Designing a small binder for aegerolysin Aa-Pri1

A tryptophan sits on a strand near the start of our target, aegerolysin Aa-Pri1 from Hypocreales, surrounded by greasy side chains and polar loops. Facing it is a 63-residue binder with two helices and an acidic tail. The structures and effects we will see all come from computation, so they are plausible predictions that no measurement has checked.

Here is the target: MAYAQWIILAIYNGLADGSITIKNVNLKLGKFFGESSMDYEMSADRINRKTIVTNETRYVRACGRAHSPSGTEGSLELYQADVKICKIYWSCPWGSKSNEFRIEDHDPTTSQYWVNCGPYSRESGAIGVVTLAIKPAWRYST

And here is the starting binder: MSDDDERDARDRRNEFVLRVLQALNALWNLARRQGNPGAAAILSEAQAETLKFMYSDDDDDRQ

Predicted structure:
């Protein structure tokens, strides 16, 4: 089945000295899905604590539900060990409403992490693929 | 072929699939702006079919 409301987060770990872990997954609307089909729901528990090793890209995928005008909305946090990198929020609403995507809890002037977000759609329909790259901030690069 | 080489090949293939999905999403929005729901429906089906080409056993195997 085709779903018009979806997001795929492609998270790249550019940190030389540690894995990135996903924590505090909160899915308000829709479902997570696996790489093969938007019809096969993946639990939030499988997303929570997912680990991204150095130079690896891992994916978080969410969409609306069949037979329900829900879209998808949620958030998750990225950590290196006990250090919070950022919070990611998405909203891909049903209907002709605008999409939202935000990187929260990250101050680029003080953080030890550089967080880069590629382009995405603010229009109605799917947010699309959002590429996130995590690297050391300039003053922490070696 | 090493495990690192296999992972790199899968990552490059998945990256290509994701670029195709991004392009299809842009066309979907164009079809919406043109008031063409038939084209939007075809593009949604193309997105669903394109997703089937992603290869990443690592997500399933590591859980």
């Amino acid at each position: 089945m085709a779903y018009a409301q979806w997001i795929i987060l492609a998270i790249y770990n550019g940190l030389a000295d540690g894995s990135i872990t996903i924590k505090n997954v909160n899915l308000k609307l829709g479902k997570f899905f696996g790489e093969s089909s938007m019809d096969y729901e993946m639990s939030a528990d499988r997303i929570n604590r997912k680990t991204i090793v150095t130079n690896e890209t891992r994916y978080v995928r969410a969409c609306g539900r069949a037979h329900s005008p829900s879209g998808t909305e949620g958030s998750l946090e990225l950590y290196q060990a006990d250090v919070k990198i950022c919070k990611i929020y998405w909203s891909c609403p049903w209907g002709s409403k605008s999409n939202e995507f935000r990187i929260e809890d990250h101050d680029p002037t003080t953080s030890q992490y550089w967080v880069n977000c590629g382009p995405y759609s603010r229009e109605s329909g799917a947010i699309g693929v959002v590429t996130l790259a995590i690297k050391p901030a300039w003053r922490y690069s070696t | 072929m090493s495990d690192d080489d296999e992972r790199d090949a899968r990552d490059r293939r998945n990256e290509f699939v994701l670029r195709v999905l991004q392009a299809l999403n842009a066309l979907w929005n164009l079809a919406r702006r043109q008031g063409n729901p038939g084209a939007a429906a075809i593009l949604s089906e193309a997105q669903a079919e394109t997703l089937k080409f992603m290869y990443s056993d690592d997500d399933d195997d590591r859980q």

Each design alters the running best, initially this starting binder. Changes are always in the binder, and the residues they contact belong to the target.

We begin with L18F in helix 1, where leucine rests against the target's Ile8, Tyr59 and Val129. It makes for a much worse predicted binder, with no reliable placement on the target. The ring is probably too bulky here.

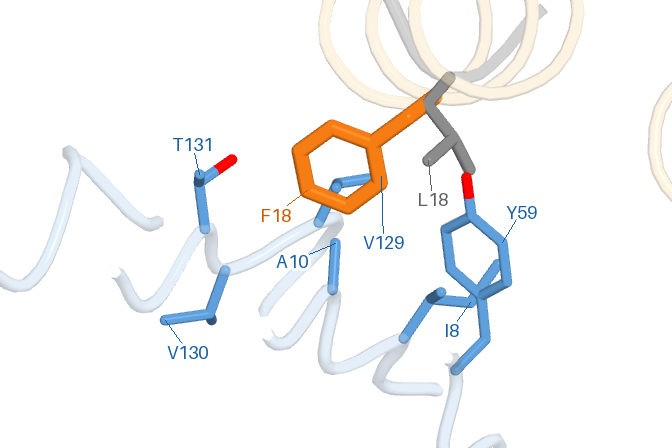
L18F near Ile8, Tyr59 and Val129, with the old side chain gray, the new one orange and the target's residues blue. The close-ups each come from a single predicted structure, whose polar contacts are dashed; the description keeps to bonds found in a majority of the models.

L51I, in helix 2, replaces a leucine touching Phe33 and Ser37. The predicted consequence for complex formation is a gain, so this becomes the running best. Isoleucine meets Ile8, Phe33 and Met38, and its branching may suit that hydrophobic patch. Elsewhere, the binder's Leu21 reaches Trp6 and Val129, while its Gln22 loses a backbone hydrogen bond to Val129.

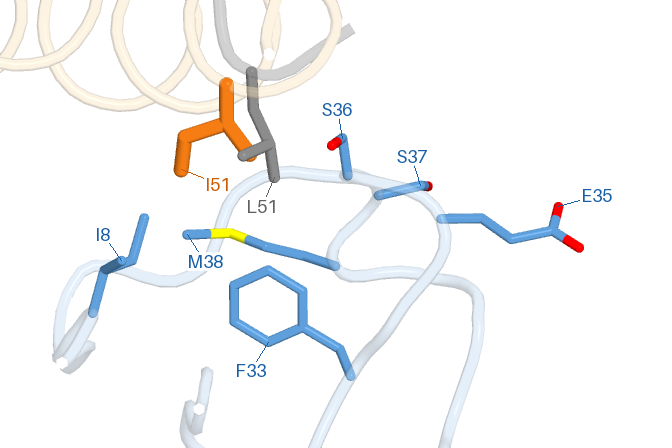
L51I among the target's Ile8, Phe33, Ser37 and Met38.

Next comes R32K+D57I+D58E. The binder's Arg32 grazes Ser96. In its tail, Asp57 forms salt bridges with Arg58 and Arg61 and hydrogen bonds to Tyr59, while Asp58 pairs with Lys50 and Arg61. The computed call is strongly unfavorable, and no convincing complex forms. Losing an acid beside these basic residues may hurt, but the changes cannot be separated.

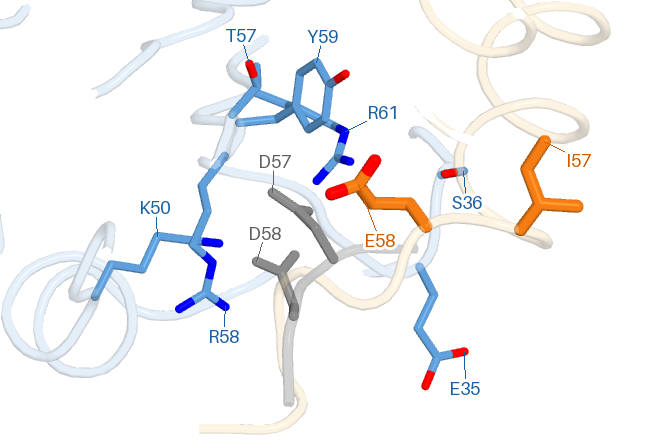
D57I and D58E near the target's Lys50, Arg58, Tyr59 and Arg61.

N14A+L18E+N25T runs along helix 1, where Asn14 brushes Tyr59, Leu18 contacts Val129, and Asn25 hydrogen bonds to the backbone of Ala126. We get a far worse predicted binder, without a settled position. A charge against greasy Val129 is one possible cause.

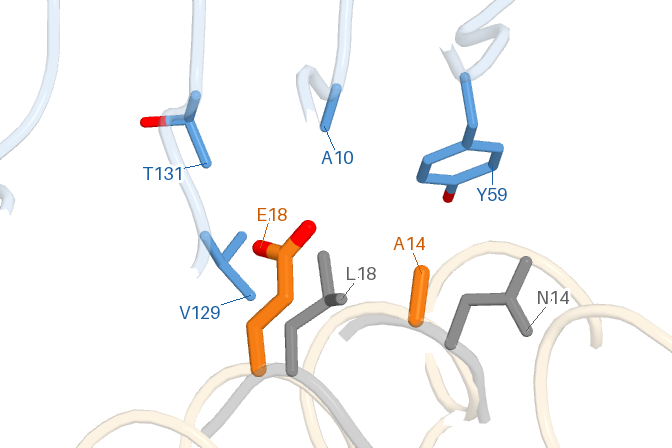
N14A and L18E near the target's Tyr59 and Val129.

Now take L18A+Q22T+D57E. The binder's Leu18 lies against Val129, Gln22 just reaches it, and Asp57 engages Arg58, Tyr59 and Arg61. We see a gain in predicted binding, and all three changes carry forward. Ala18 still touches Val129, while Thr22 and Glu57 make no lasting contact. The binder's Trp28 now reaches Ala4, and its Ile51 reaches Trp6. Smaller side chains may let the helices settle closer, though no single change can take the credit.

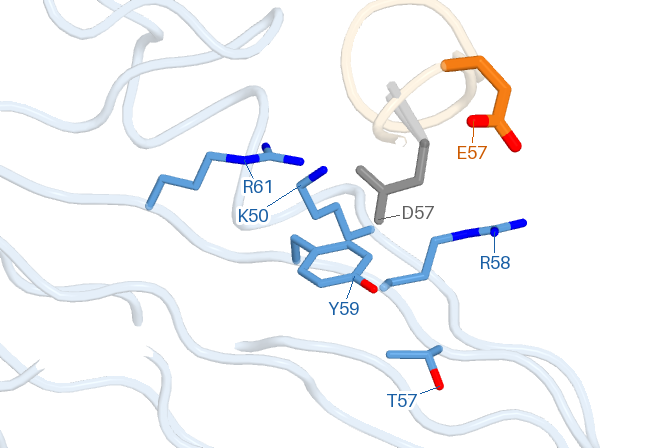
D57E near the target's Arg58, Tyr59 and Arg61.

In A18I+S44D+K52M, the outgoing alanine touches Val129, while in helix 2 the serine skims Ala2 and Ala4 and the lysine leans on Ser36. The modelled verdict is strongly unfavorable, with no trustworthy arrangement. Renewed bulk at 18 might contribute, though the other changes could be responsible.

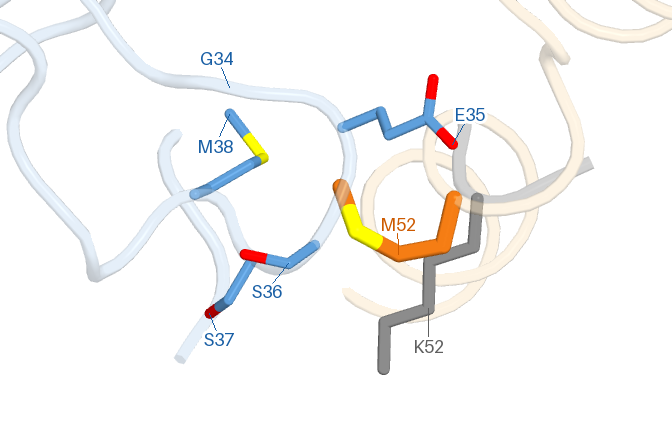
K52M beside the target's Glu35, Ser36 and Ser37.

R7K+N25Q+Q47F alters an arginine paired with Glu56, the asparagine bonded to Ala126, and a glutamine that both lies against Trp6 and hydrogen bonds to it. This makes a much poorer predicted binder, which finds no clear pose. Phenylalanine cannot keep that bond to Trp6, one suspect among several.

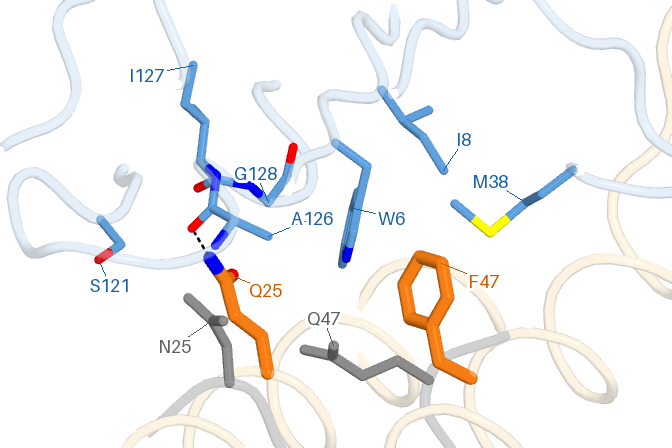
N25Q and Q47F near the target's Trp6 and Ala126.

N14Y replaces an asparagine that now hydrogen bonds to Tyr59. The predicted result is a large loss, with no dependable complex. An aromatic ring may crowd a spot suited to a compact polar group.

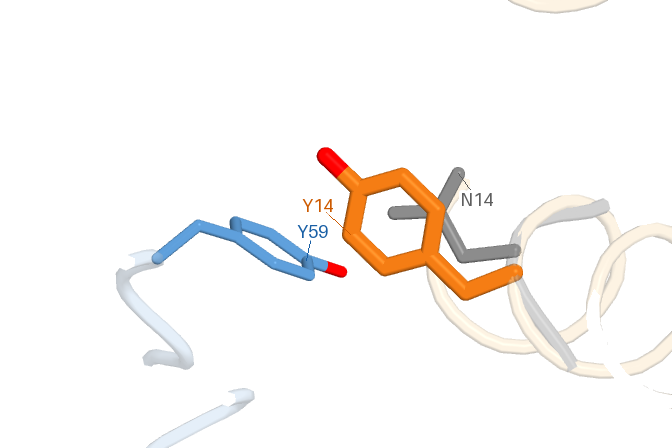
N14Y next to the target's Tyr59.

E45M changes a helix 2 glutamate resting against Ala2. The computed call is about neutral, and we keep the running best. Methionine only grazes Ala2, suggesting that this edge contributes little.

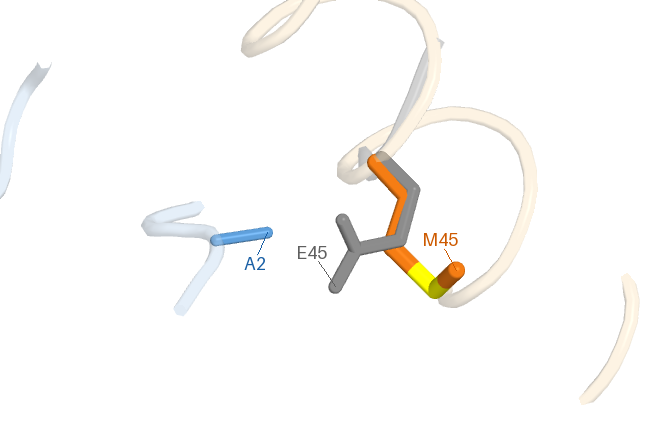
E45M beside the target's Ala2.

I51F changes the isoleucine nestled against Trp6, Ile8 and Met38. It yields a worse predicted binder. Phenylalanine keeps those neighbors and adds Phe33, while the binder's Arg32 loses a hydrogen bond to Ser96. The ring may shift the binder, so touching more need not mean fitting better.

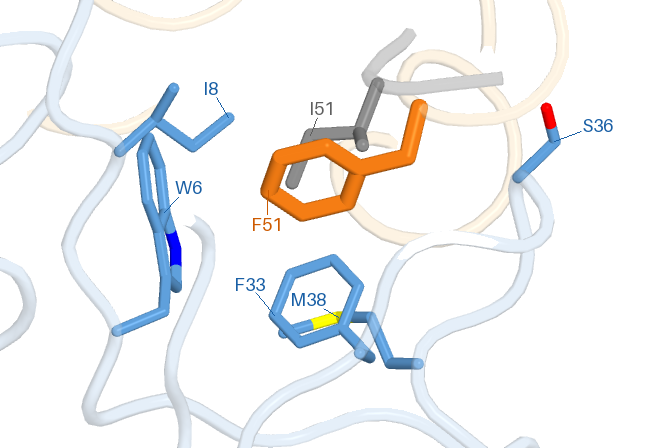
I51F among the target's Trp6, Ile8, Phe33 and Met38.

Consider K52E+D59E+D60L. The binder's Lys52 touches Ser36, Asp59 forms salt bridges with Lys50 and Arg61, and Asp60 lightly contacts Glu35, Arg46 and their neighbors. Predicted binding suffers a large loss, and the placement becomes uncertain. Reversing a charge near the target's acidic Glu35 could matter, as could disturbing the tail.

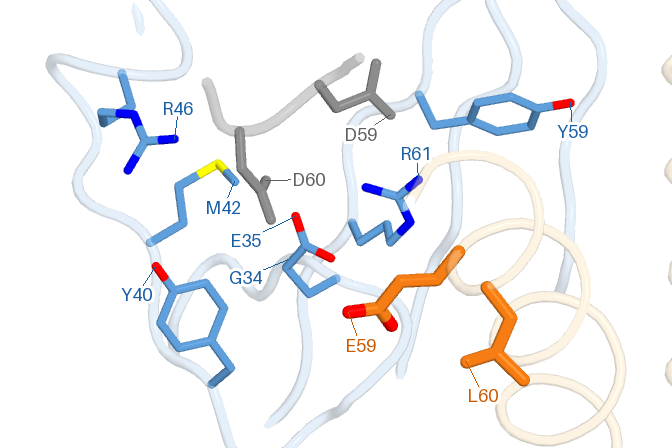
D59E and D60L near the target's Glu35, Arg46 and Arg61.

Q63E changes the binder's terminal residue, which has no steady partner. The modelled effect is roughly neutral, and the change is not kept. Glutamate also finds no partner, which probably explains the indifference.

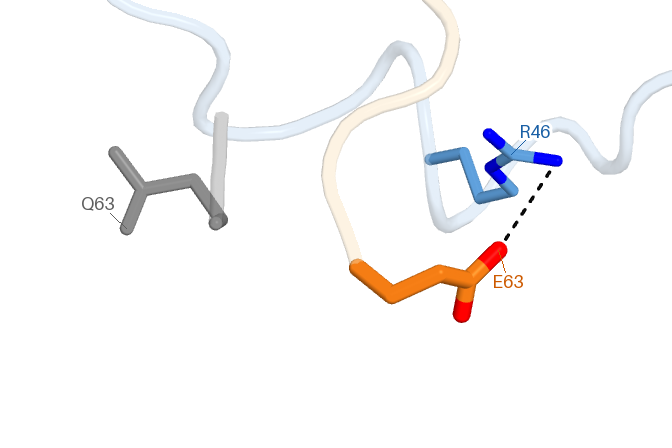
Q63E with the target's Arg46.

N14F again replaces the asparagine bonded to Tyr59. The predicted binder is worse, though the drop is smaller than with tyrosine. Phenylalanine meets Ala10, Tyr59 and Val129, which apparently does not repay the lost hydrogen bond and added bulk. The contacts do not explain why tyrosine fares worse still.

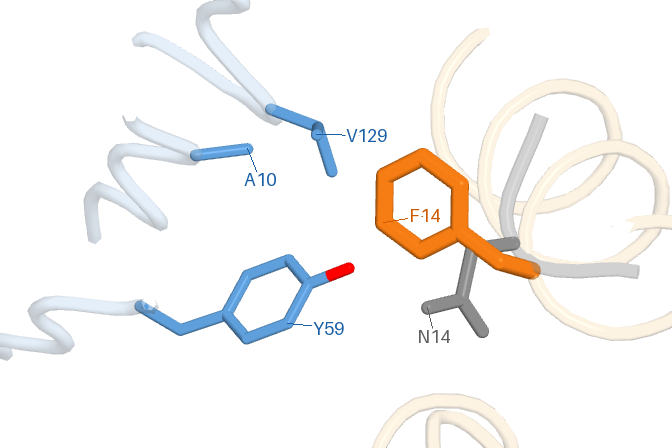
N14F near the target's Ala10, Tyr59 and Val129.

I51S returns to the isoleucine against Trp6, Ile8 and Met38. Complex formation takes a large predicted loss, with no credible docking. Small, polar serine presumably leaves the hydrophobic patch unfilled.

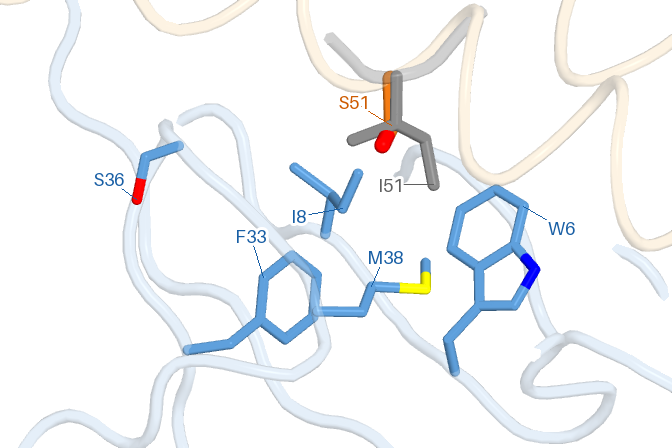
I51S facing the target's Trp6, Ile8, Phe33 and Met38.

N25V replaces the asparagine that touches Ala126 and hydrogen bonds to its backbone. The computed call is strongly favorable, and this becomes the running best. Valine gives up the bond but keeps the contact, while the binder's Tyr55 and Ser56 newly engage Glu35. A compact nonpolar group may sit more comfortably against alanine. Threonine and glutamine appeared here only alongside other changes, so we cannot judge them individually.

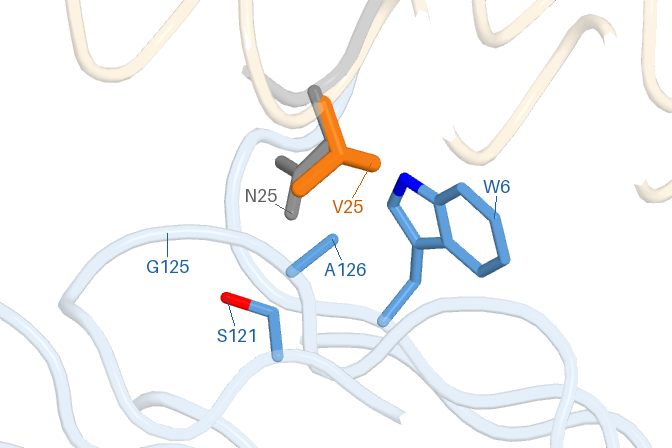
N25V near the target's Trp6, Gly125 and Ala126.

S2T changes a serine at the start of helix 1 with no lasting target contact. The predicted binder is essentially unchanged, and the running best stands. Threonine likewise stays clear of the target.

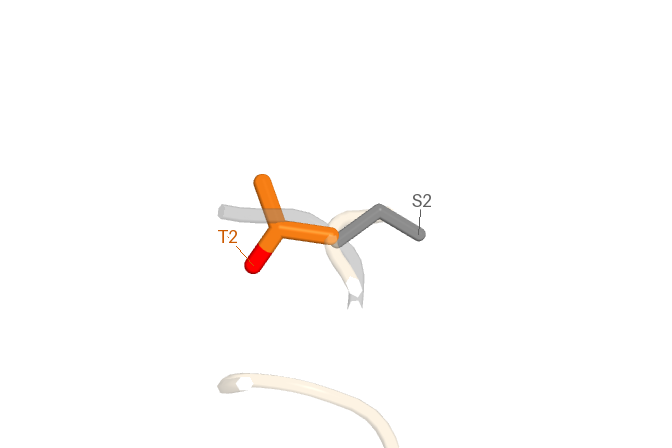
S2T, with no target residue close enough to be drawn.

The best design overall carries L18A+Q22T+N25V+L51I+D57E, and is predicted to bind far better than the start.

Here is its sequence: MSDDDERDARDRRNEFVARVLTALVALWNLARRQGNPGAAAILSEAQAETIKFMYSEDDDDRQ

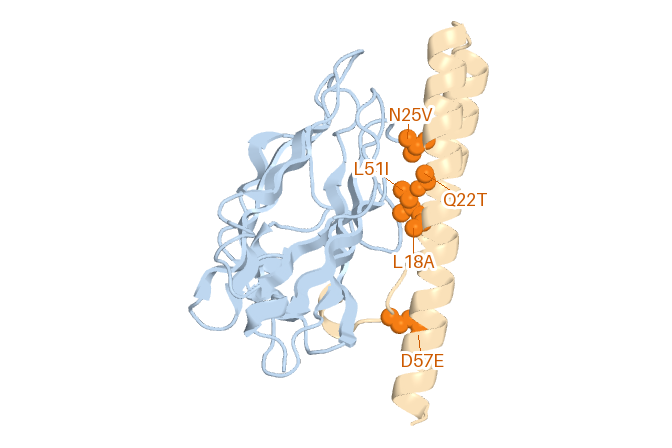
The final complex, with the target pale blue, the binder pale orange and the changed side chains as orange spheres.

So what does this target want? The predictions favor a closely fitted hydrophobic center: isoleucine at binder position 51 against the target's Trp6, Ile8, Phe33 and Met38, and valine at 25 against Ala126. Alanine at 18 suits Val129, although it arrived with other changes. The binder's Leu21, Trp28 and Met54 complete this surface but were never varied.

Around it, the predictions favor keeping the binder's Asn14 bonded to Tyr59. The final model also has its Gln47 bonded to Trp6, Asn29 and Arg32 bonded to Ser124, and salt bridges from its Arg10, Arg33 and Asp58 to the target's Glu56, Glu123 and Arg58, respectively, none tested alone. Binder positions 2, 45 and 63 appear tolerant. The predictions argue against aromatic rings at 14, 18 and 51, and against a small polar residue at 51.